Client: An arginine on a loop marks this site on the calponin-homology domain of human LRCH3. How do edits to an 80-residue minibinder fare there?

Target: REEELELIDQLRKHIEYRLKVSLPCDLGAALTDGVVLCHLANHVRPRSVPSIHVPSPAVPKLTMAKCRRNVENFLEACRKIGVPQEQLCLPLHILEEKGLSQVAVTVQALLELA

Starting binder: PSGEERSLEAQIRRAIRKYSRKERKMRKKMAVAEEEPSRGPAAEERYSEVQSAALRLQIAMRAEMKGLYARLRAVRAANQ

A model of the two together, with the target as the first chain:
């Protein structure tokens, strides 16, 4: 439990440092639409996710279909960059906030390949 | 609708126009940064900087719009 909180804190810090952003307090919620994660993949290898679905000002939430597309594109980019399959989280870990520690493992592996 | 409600609705319309303009300009910058002729360290740094700026704009936009919509919902509920 304390180990999970530490892993989440490290995940936030790595993302914020690499992308030069400040993320909202609830990290799991901040990652669900895949936008931040797709930017992270493009940081490690430019153009790994050539089109990222983002919300508009009028409707500042993405549909689940677009969130899923971003998340799937992120995980495919991680695989192509070289993250081993056993370190790839499942889409539900991101989309449903059901495994932020598994997301942290994927992100850590991705950043080691930068 | 109350005066506070109408004021928030006007703020939302202004914020939508503001962020729509900023996103259009950012999309043009991203298109230029996607240009392939240069592969040096300076081109890579420029690409990275534009991508970070685009993400920061998205984060700022979401925070402001979600805040405005939340305030509007609260005002509407209070006037119920």
């Amino acid at each position: 439990r304390e180990e999970e909180l530490e892993l989440i804190d490290q995940l936030r810090k790595h993302i914020e440092y690499r992308l030069k952003v400040s993320l909202p307090c609830d990290l799991g919620a901040a990652l669900t639409d895949g936008v931040v994660l797709c930017h992270l993949a493009n940081h490690v290898r430019p153009r790994s996710v050539p089109s990222i679905h983002v919300p508009s000002p009028a409707v500042p939430k993405l549909t689940m279909a677009k969130c899923r597309r971003n998340v799937e594109n992120f995980l495919e980019a991680c695989r192509k960059i070289g993250v081993p399959q056993e370190q790839l989280c499942l889409p539900l870990h991101i989309l449903e906030e059901k495994g932020l520690s598994q997301v942290a493992v994927t992100v850590q592996a991705l950043l080691e390949l930068a | 609708p109350s005066g506070e409600e109408r004021s928030l609705e006007a703020q939302i319309r202004r914020a939508i126009r503001k962020y729509s303009r900023k996103e259009r300009k950012m999309r043009k910058k991203m298109a230029v940064a996607e240009e392939e002729p240069s592969r040096g360290p300076a081109a890579e740094e420029r690409y990275s900087e534009v991508q970070s700026a685009a993400l920061r704009l998205q984060i700022a936009m979401r925070a402001e719009m979600k805040g405005l919509y939340a305030r509007l919902r609260a005002v509407r509920a209070a006037n119920q």

Consultant: Every structure and binding effect here is a model prediction, not an experimental finding. That arginine is the target's Arg47. The binder's second helix passes it, a hydrophobic patch around target Val21, and the target's proline-rich loop, Pro55 to Pro60. The starting binder is the current lead.

Client: Do Glu23→Trp, Ile59→Ser and Met65→Ile make a better or worse binder? Glu23 grazes the proline loop, Ile59 meets target Val21, and Met65 target Pro60.

Consultant: A far worse binder, as predicted. Trp23 reaches target Val54 and Ile65 shifts to target Pro57, but Ser59 loses contact. Uncovering Val21 may contribute.

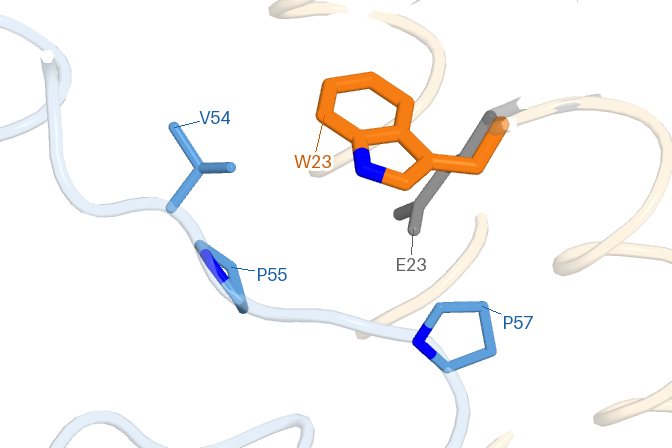
Glu23→Trp beside target Val54, Pro55 and Pro57, with the old side chain gray, the new orange and target residues blue. Throughout, dashed lines are the polar contacts of just the one model drawn; the text goes by what most predictions agree on, which may be fewer bonds.

Client: Is the mutant with Tyr19→Trp, Glu36→Gln, Tyr47→Thr and Tyr69→Leu better, worse or the same? The tyrosines touch target Pro57, Pro46/Arg47 and Ala58/Pro60 respectively; Glu36 has no steady partner.

Consultant: About the same, by prediction. Trp19 and Leu69 keep their proline contacts, while Gln36 and Thr47 sit free. The backbone hydrogen bonds from Tyr47 and Tyr69 seem dispensable.

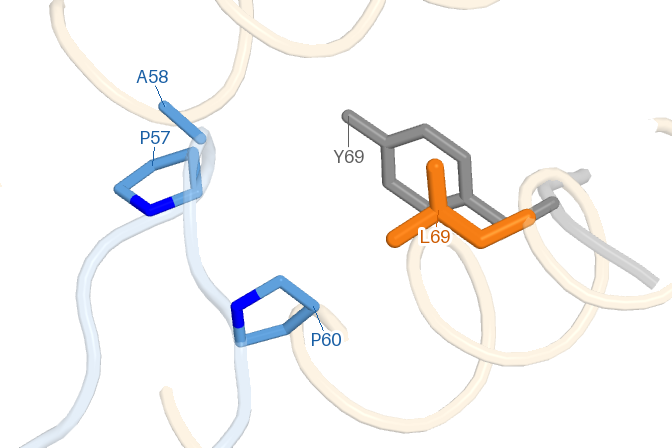
Tyr69→Leu beside target Pro57, Ala58 and Pro60.

Client: What's the verdict on Glu44→Phe, Arg56→Val and Tyr69→Leu? Glu44 skims target Pro46; Arg56 hydrogen-bonds to the target's Lys20 backbone and rests on its Val21.

Consultant: Unfavourable, with weaker predicted binding. Phe44 and Leu69 lie against target prolines, but Val56 scarcely reaches its neighbours. Leu69 is tolerated in the previous mutant, so suspicion falls on the other edits.

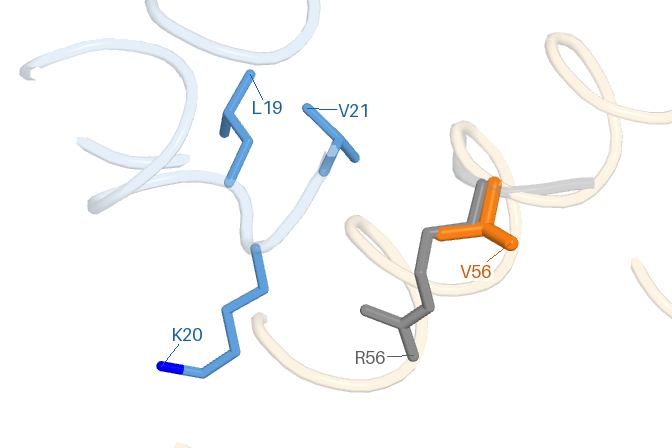
Arg56→Val beside target Leu19, Lys20 and Val21.

Client: Do Glu34→Thr, Glu36→Arg, Arg56→Tyr and Tyr69→Val help or hurt? Glu34 forms a salt bridge with target Arg47.

Consultant: Neither; modelled binding stays comparable. Tyr56 and Val69 lose contact, while Thr34 and Arg36 make backbone hydrogen bonds with target Arg47, perhaps compensating. Binder Arg56 is apparently replaceable in some settings.

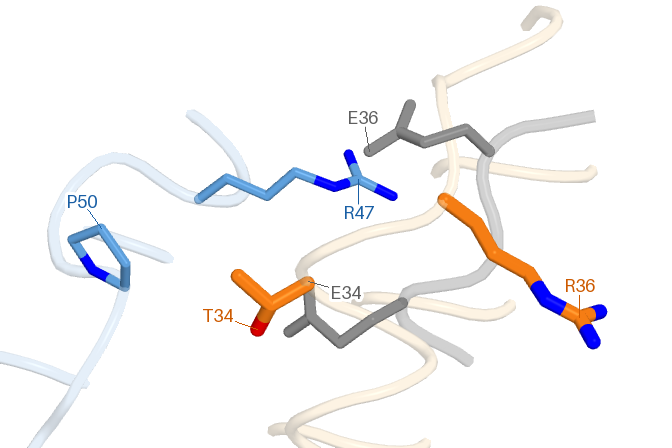
Glu34→Thr and Glu36→Arg beside target Arg47 and Pro50.

Client: How does Glu34→Ile, Glu35→Ala and Gln58→Asp compare? Glu35 is free; Gln58 lies on target Val54 and Pro55, bonding to the latter's backbone.

Consultant: Worse, in the prediction. Ile34 touches target Arg47 and Pro50, and Ala35 stays free, but Asp58 nearly disengages. A short, charged side chain probably suits that nonpolar surface poorly.

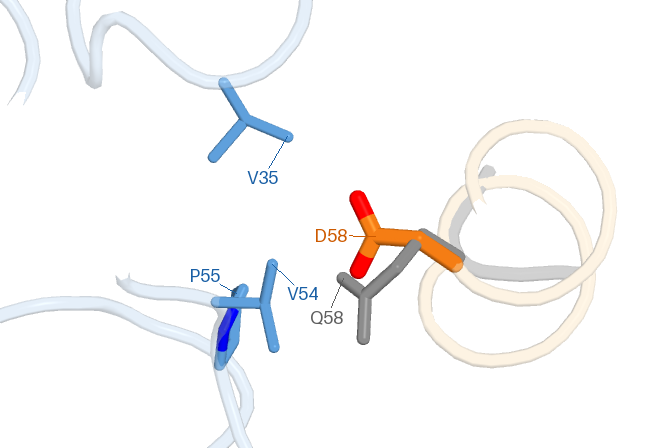
Gln58→Asp beside target Val35, Val54 and Pro55.

Client: Your verdict on Ser20→Val, Tyr47→Ile and Leu55→Gln? Ser20 brushes target Pro57; Leu55 nestles among target Leu19, Val21, Val36 and His39.

Consultant: Neutral: predicted binding is about unchanged, but the pose differs. Ile47 and Gln55 lose contact, and Val20 meets target Cys25 and Asp26. This says little about whether the original pose tolerates glutamine.

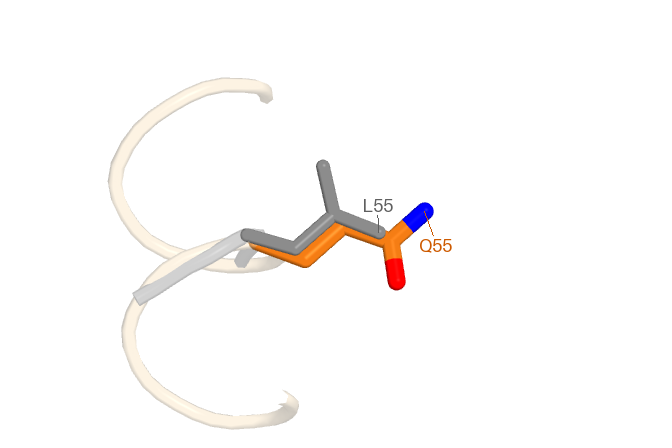
Leu55→Gln, with the old binder laid onto the new pose and no target residue near enough to draw.

Client: Do Ile16→Tyr and Met61→Ser make it better or worse? Ile16 touches target Pro57 and Ala58; Met61 spans target Pro55 to Pro57.

Consultant: A far worse predicted binder. Tyr16 retains only Pro57, and Ser61 leaves the loop. Losing methionine's nonpolar reach is a plausible cause, though tyrosine's bulk could matter too.

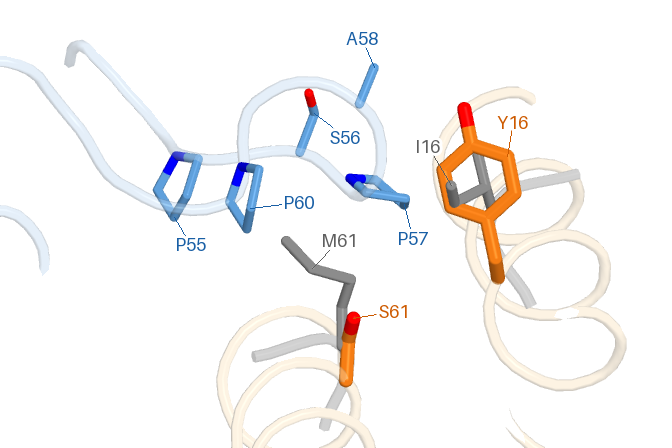
Ile16→Tyr and Met61→Ser beside target Pro55, Ser56, Pro57 and Ala58.

Client: Is Ser48→Asp with Gln51→Met better, worse or the same? The old residues only graze target His43 and His39 respectively.

Consultant: Better, by prediction, and both edits enter the current lead. Asp48 hydrogen-bonds to His43, while Met51 still only grazes His39. The carboxylate's new bond may explain the gain, but neither edit is isolated.

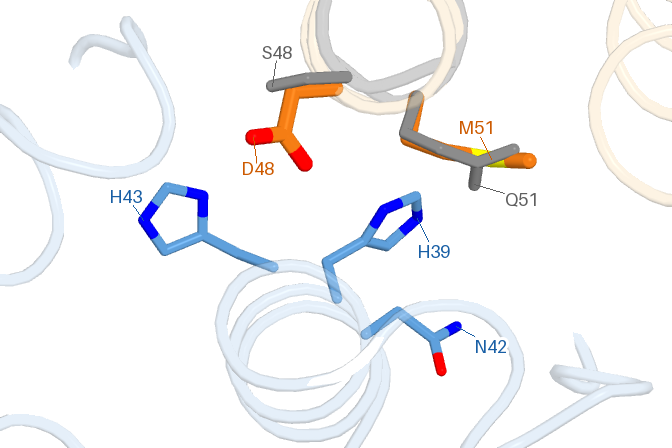
Ser48→Asp and Gln51→Met beside target His39, Asn42 and His43.

Client: What's the verdict on Glu34→Tyr, Gln58→Phe and Arg62→Lys? Glu34 now has a backbone bond with target Arg47; Arg62 pairs with target Asp33 and touches its Pro55.

Consultant: Neutral, with similar computed binding. Tyr34 keeps the bond, Lys62 keeps the salt bridge, and Phe58 covers target Val35 and Pro55. The replacements seem to do equivalent jobs.

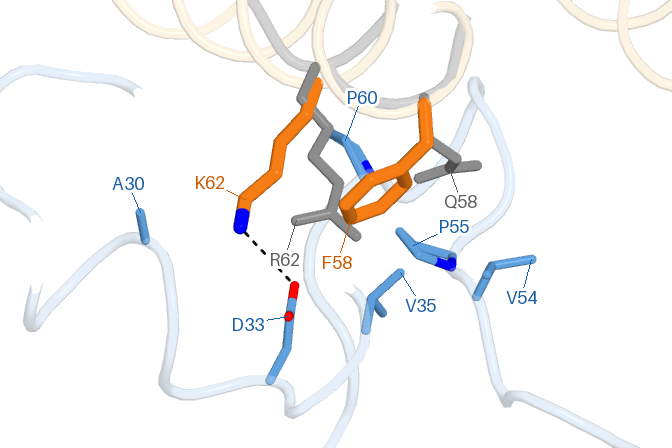
Gln58→Phe and Arg62→Lys beside target Asp33, Val35 and Pro55.

Client: Do Ala15→Gly, Ser38→Asp and Glu44→Arg help or hurt? Ser38 skims target Pro46 and Arg47; the others lack steady contacts.

Consultant: They give a slightly better predicted binder, which becomes the current lead. Asp38 forms a salt bridge with Arg47, while Arg44 bonds to the target's His43 backbone and lies along its Pro46. Gly15 touches nothing, so the charged pair likely contributes more.

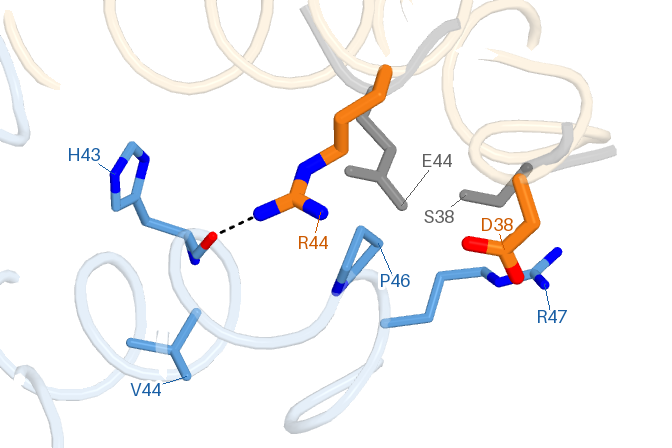
Glu44→Arg and Ser38→Asp beside target His43, Pro46 and Arg47.

Client: How does Arg44→Ile, Asp48→Leu, Ile59→Tyr and Tyr69→Trp compare? Asp48 now only brushes target His43; Ile59 and Tyr69 keep their original partners.

Consultant: Worse, as modelled. Leu48 meets target His43, Tyr59 target Leu23, Pro24 and Val36, and Trp69 target Pro60. However, Ile44 loses the backbone bond and binder Asp38 its salt bridge, which may outweigh that packing.

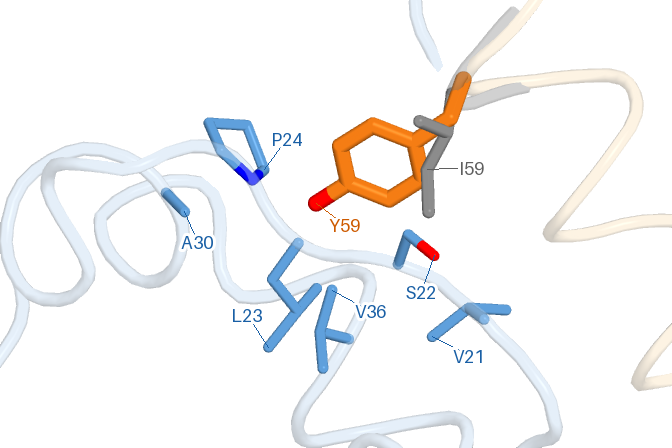
Ile59→Tyr beside target Val21, Leu23, Pro24 and Val36.

Client: Your verdict on Ser20→Leu, Ser52→Phe, Ile59→Tyr and Lys66→Met? Ser52 bonds to the target's Leu19 backbone; Lys66 rests on target Pro60.

Consultant: Neutral; expected binding hardly moves. Leu20 and Met66 touch the proline loop, Phe52 covers target Leu19, Lys20 and His43, and Tyr59 spreads across the hydrophobic patch. Packing lost at binder positions 56, 58 and 65 may offset this.

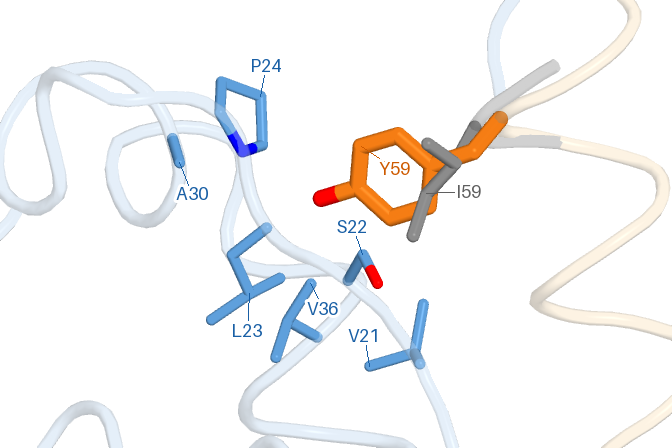
Ile59→Tyr among target Val21, Leu23, Pro24 and Val36.

Client: Do Arg44→Phe, Arg56→Gln and Met65→Trp make it better or worse? Met65 now touches target Pro57 and Pro60, and both arginines bond to target backbone.

Consultant: Far worse, the prediction says. Gln56 keeps its bond and Trp65 stays on the loop. Phe44 touches target Pro46 without bonding to His43, and binder Asp38 again loses its salt bridge. That disruption, or bulk at position 65, may be responsible.

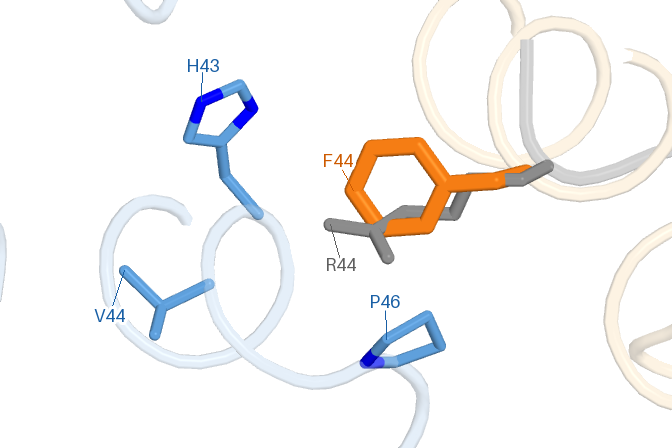
Arg44→Phe beside target His43, Val44 and Pro46.

Client: Is Pro37→Val, Gln58→Ile, Arg62→Gln and Tyr69→Phe better, worse or the same? Pro37 touches target Pro46 and Arg47; the others line the proline loop.

Consultant: Slightly better in predicted binding, so all four enter the current lead. Val37 keeps target Pro46, Ile58 target Val54 and Pro55, and Phe69 target Ala58 and Pro60. Gln62 trades its salt bridge for a bond to the target's Pro60 backbone. Nonpolar packing plausibly suits this loop.

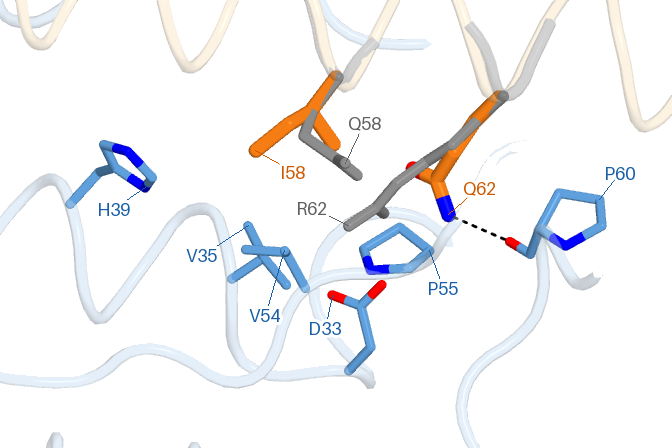
Arg62→Gln and Gln58→Ile beside target Asp33, Val54, Pro55 and Pro60.

Client: What's the verdict on Val37→Pro and Lys66→Gly? The old residues touch target Pro46 and Pro60 respectively.

Consultant: Neutral, as computed. Pro37 regains target Arg47, while Gly66 hardly reaches Pro60. These effects are probably small or cancel out.

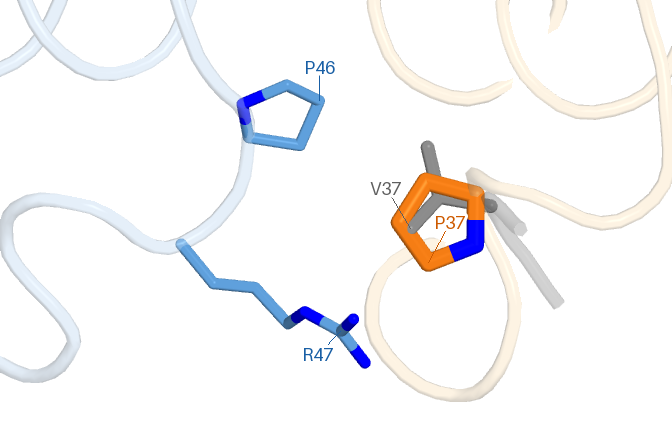
Val37→Pro beside target Pro46 and Arg47.

Client: Do Ile16→Phe, Ser20→Trp, Leu55→Gln and Ile59→Ala help or hurt? The first pair faces target Pro57, the second the hydrophobic patch.

Consultant: Predicted binding is far worse. No reliable pose emerges, so contacts cannot explain it. Stripping two nonpolar side chains from the patch is a reasonable guess.

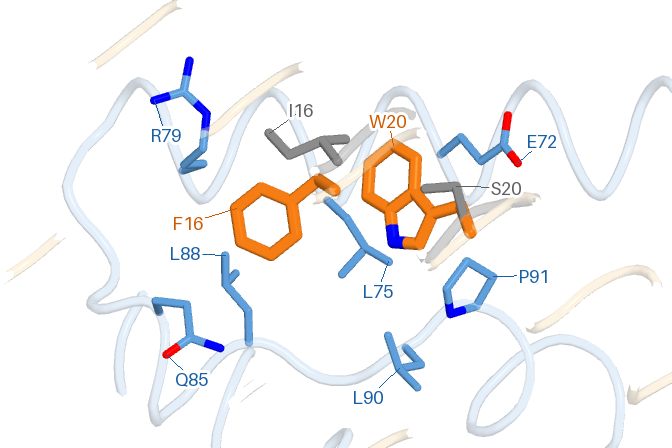
Ile16→Phe and Ser20→Trp, with the old binder laid onto the new pose, near target Leu75, Arg79 and Leu90.

Client: How does Glu35→Trp, Ile58→Trp and Phe69→Ser compare? Glu35 grazes target Arg47; the others hold opposite ends of the proline loop.

Consultant: About the same, by prediction. Trp35 remains peripheral and Ser69 lets go, but Trp58 adds target Asp33 and Val35, possibly making up the loss.

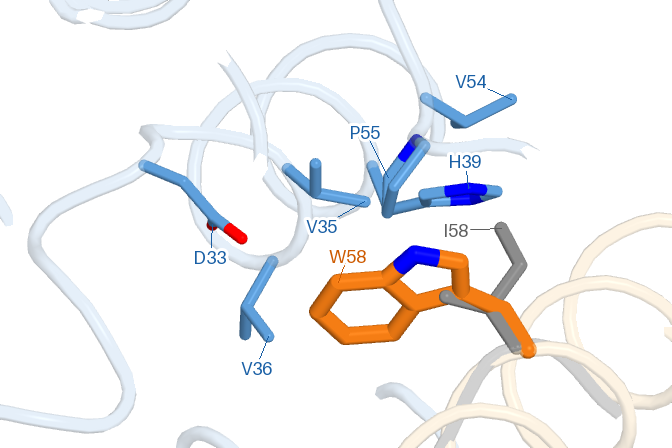
Ile58→Trp beside target Asp33, Val35, Val54 and Pro55.

Client: Your verdict on Gly3→Glu and Lys66→Leu? Gly3 is free, and Lys66 touches target Pro60.

Consultant: Neutral, with modelled binding essentially unchanged. Glu3 stays free and Leu66 keeps Pro60, suggesting that contact needs no charge.

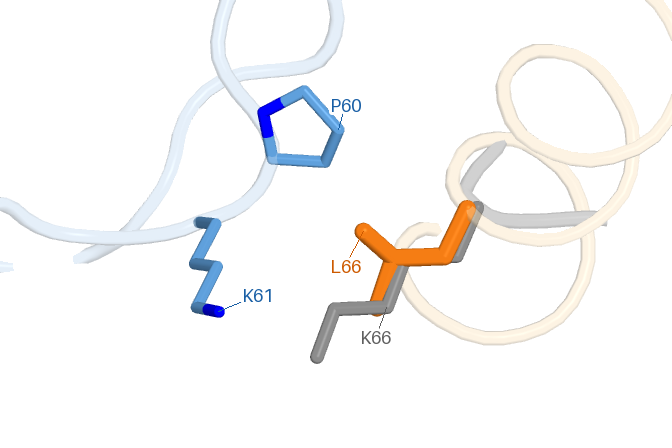
Lys66→Leu beside target Pro60 and Lys61.

Client: Which design is best overall?

Consultant: The current lead, predicted to bind far better than the start, with a confidently modelled interface. It carries Ala15→Gly, Pro37→Val, Ser38→Asp, Glu44→Arg, Ser48→Asp, Gln51→Met, Gln58→Ile, Arg62→Gln and Tyr69→Phe.

Final binder: PSGEERSLEAQIRRGIRKYSRKERKMRKKMAVAEEEVDRGPAARERYDEVMSAALRLIIAMQAEMKGLFARLRAVRAANQ

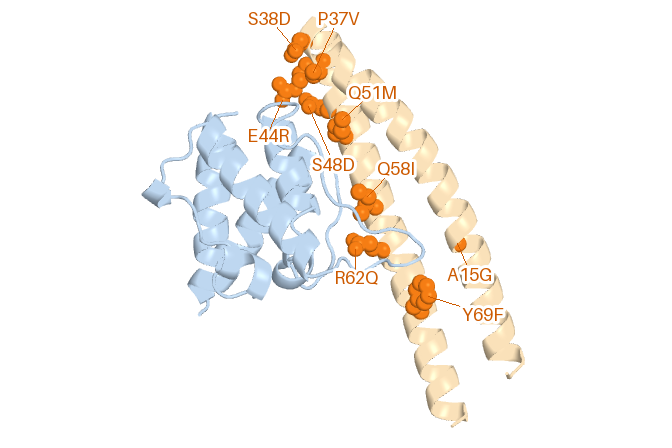
The final complex, with the target pale blue, the binder pale orange and side chains differing from the start as orange spheres.

Client: What does this target want from a binder?

Consultant: The predictions favour nonpolar cover in two places: binder Leu55 and Ile59 on the patch around target Val21, and binder Ile16, Ile58, Met61 and Met65 along the proline loop. They also favour polar partners nearby, with Asp38 facing target Arg47 and Arg44 reaching the target's His43 backbone. Binder positions 66 and 69 look permissive.

Because edits come in groups, the cautions are inferences: avoid small residues at binder positions 59 and 61, aspartate at 58, hydrophobic replacements at 44, and swapping Met65 for isoleucine or tryptophan. Extra aromatic contact alone does not ensure better predicted binding.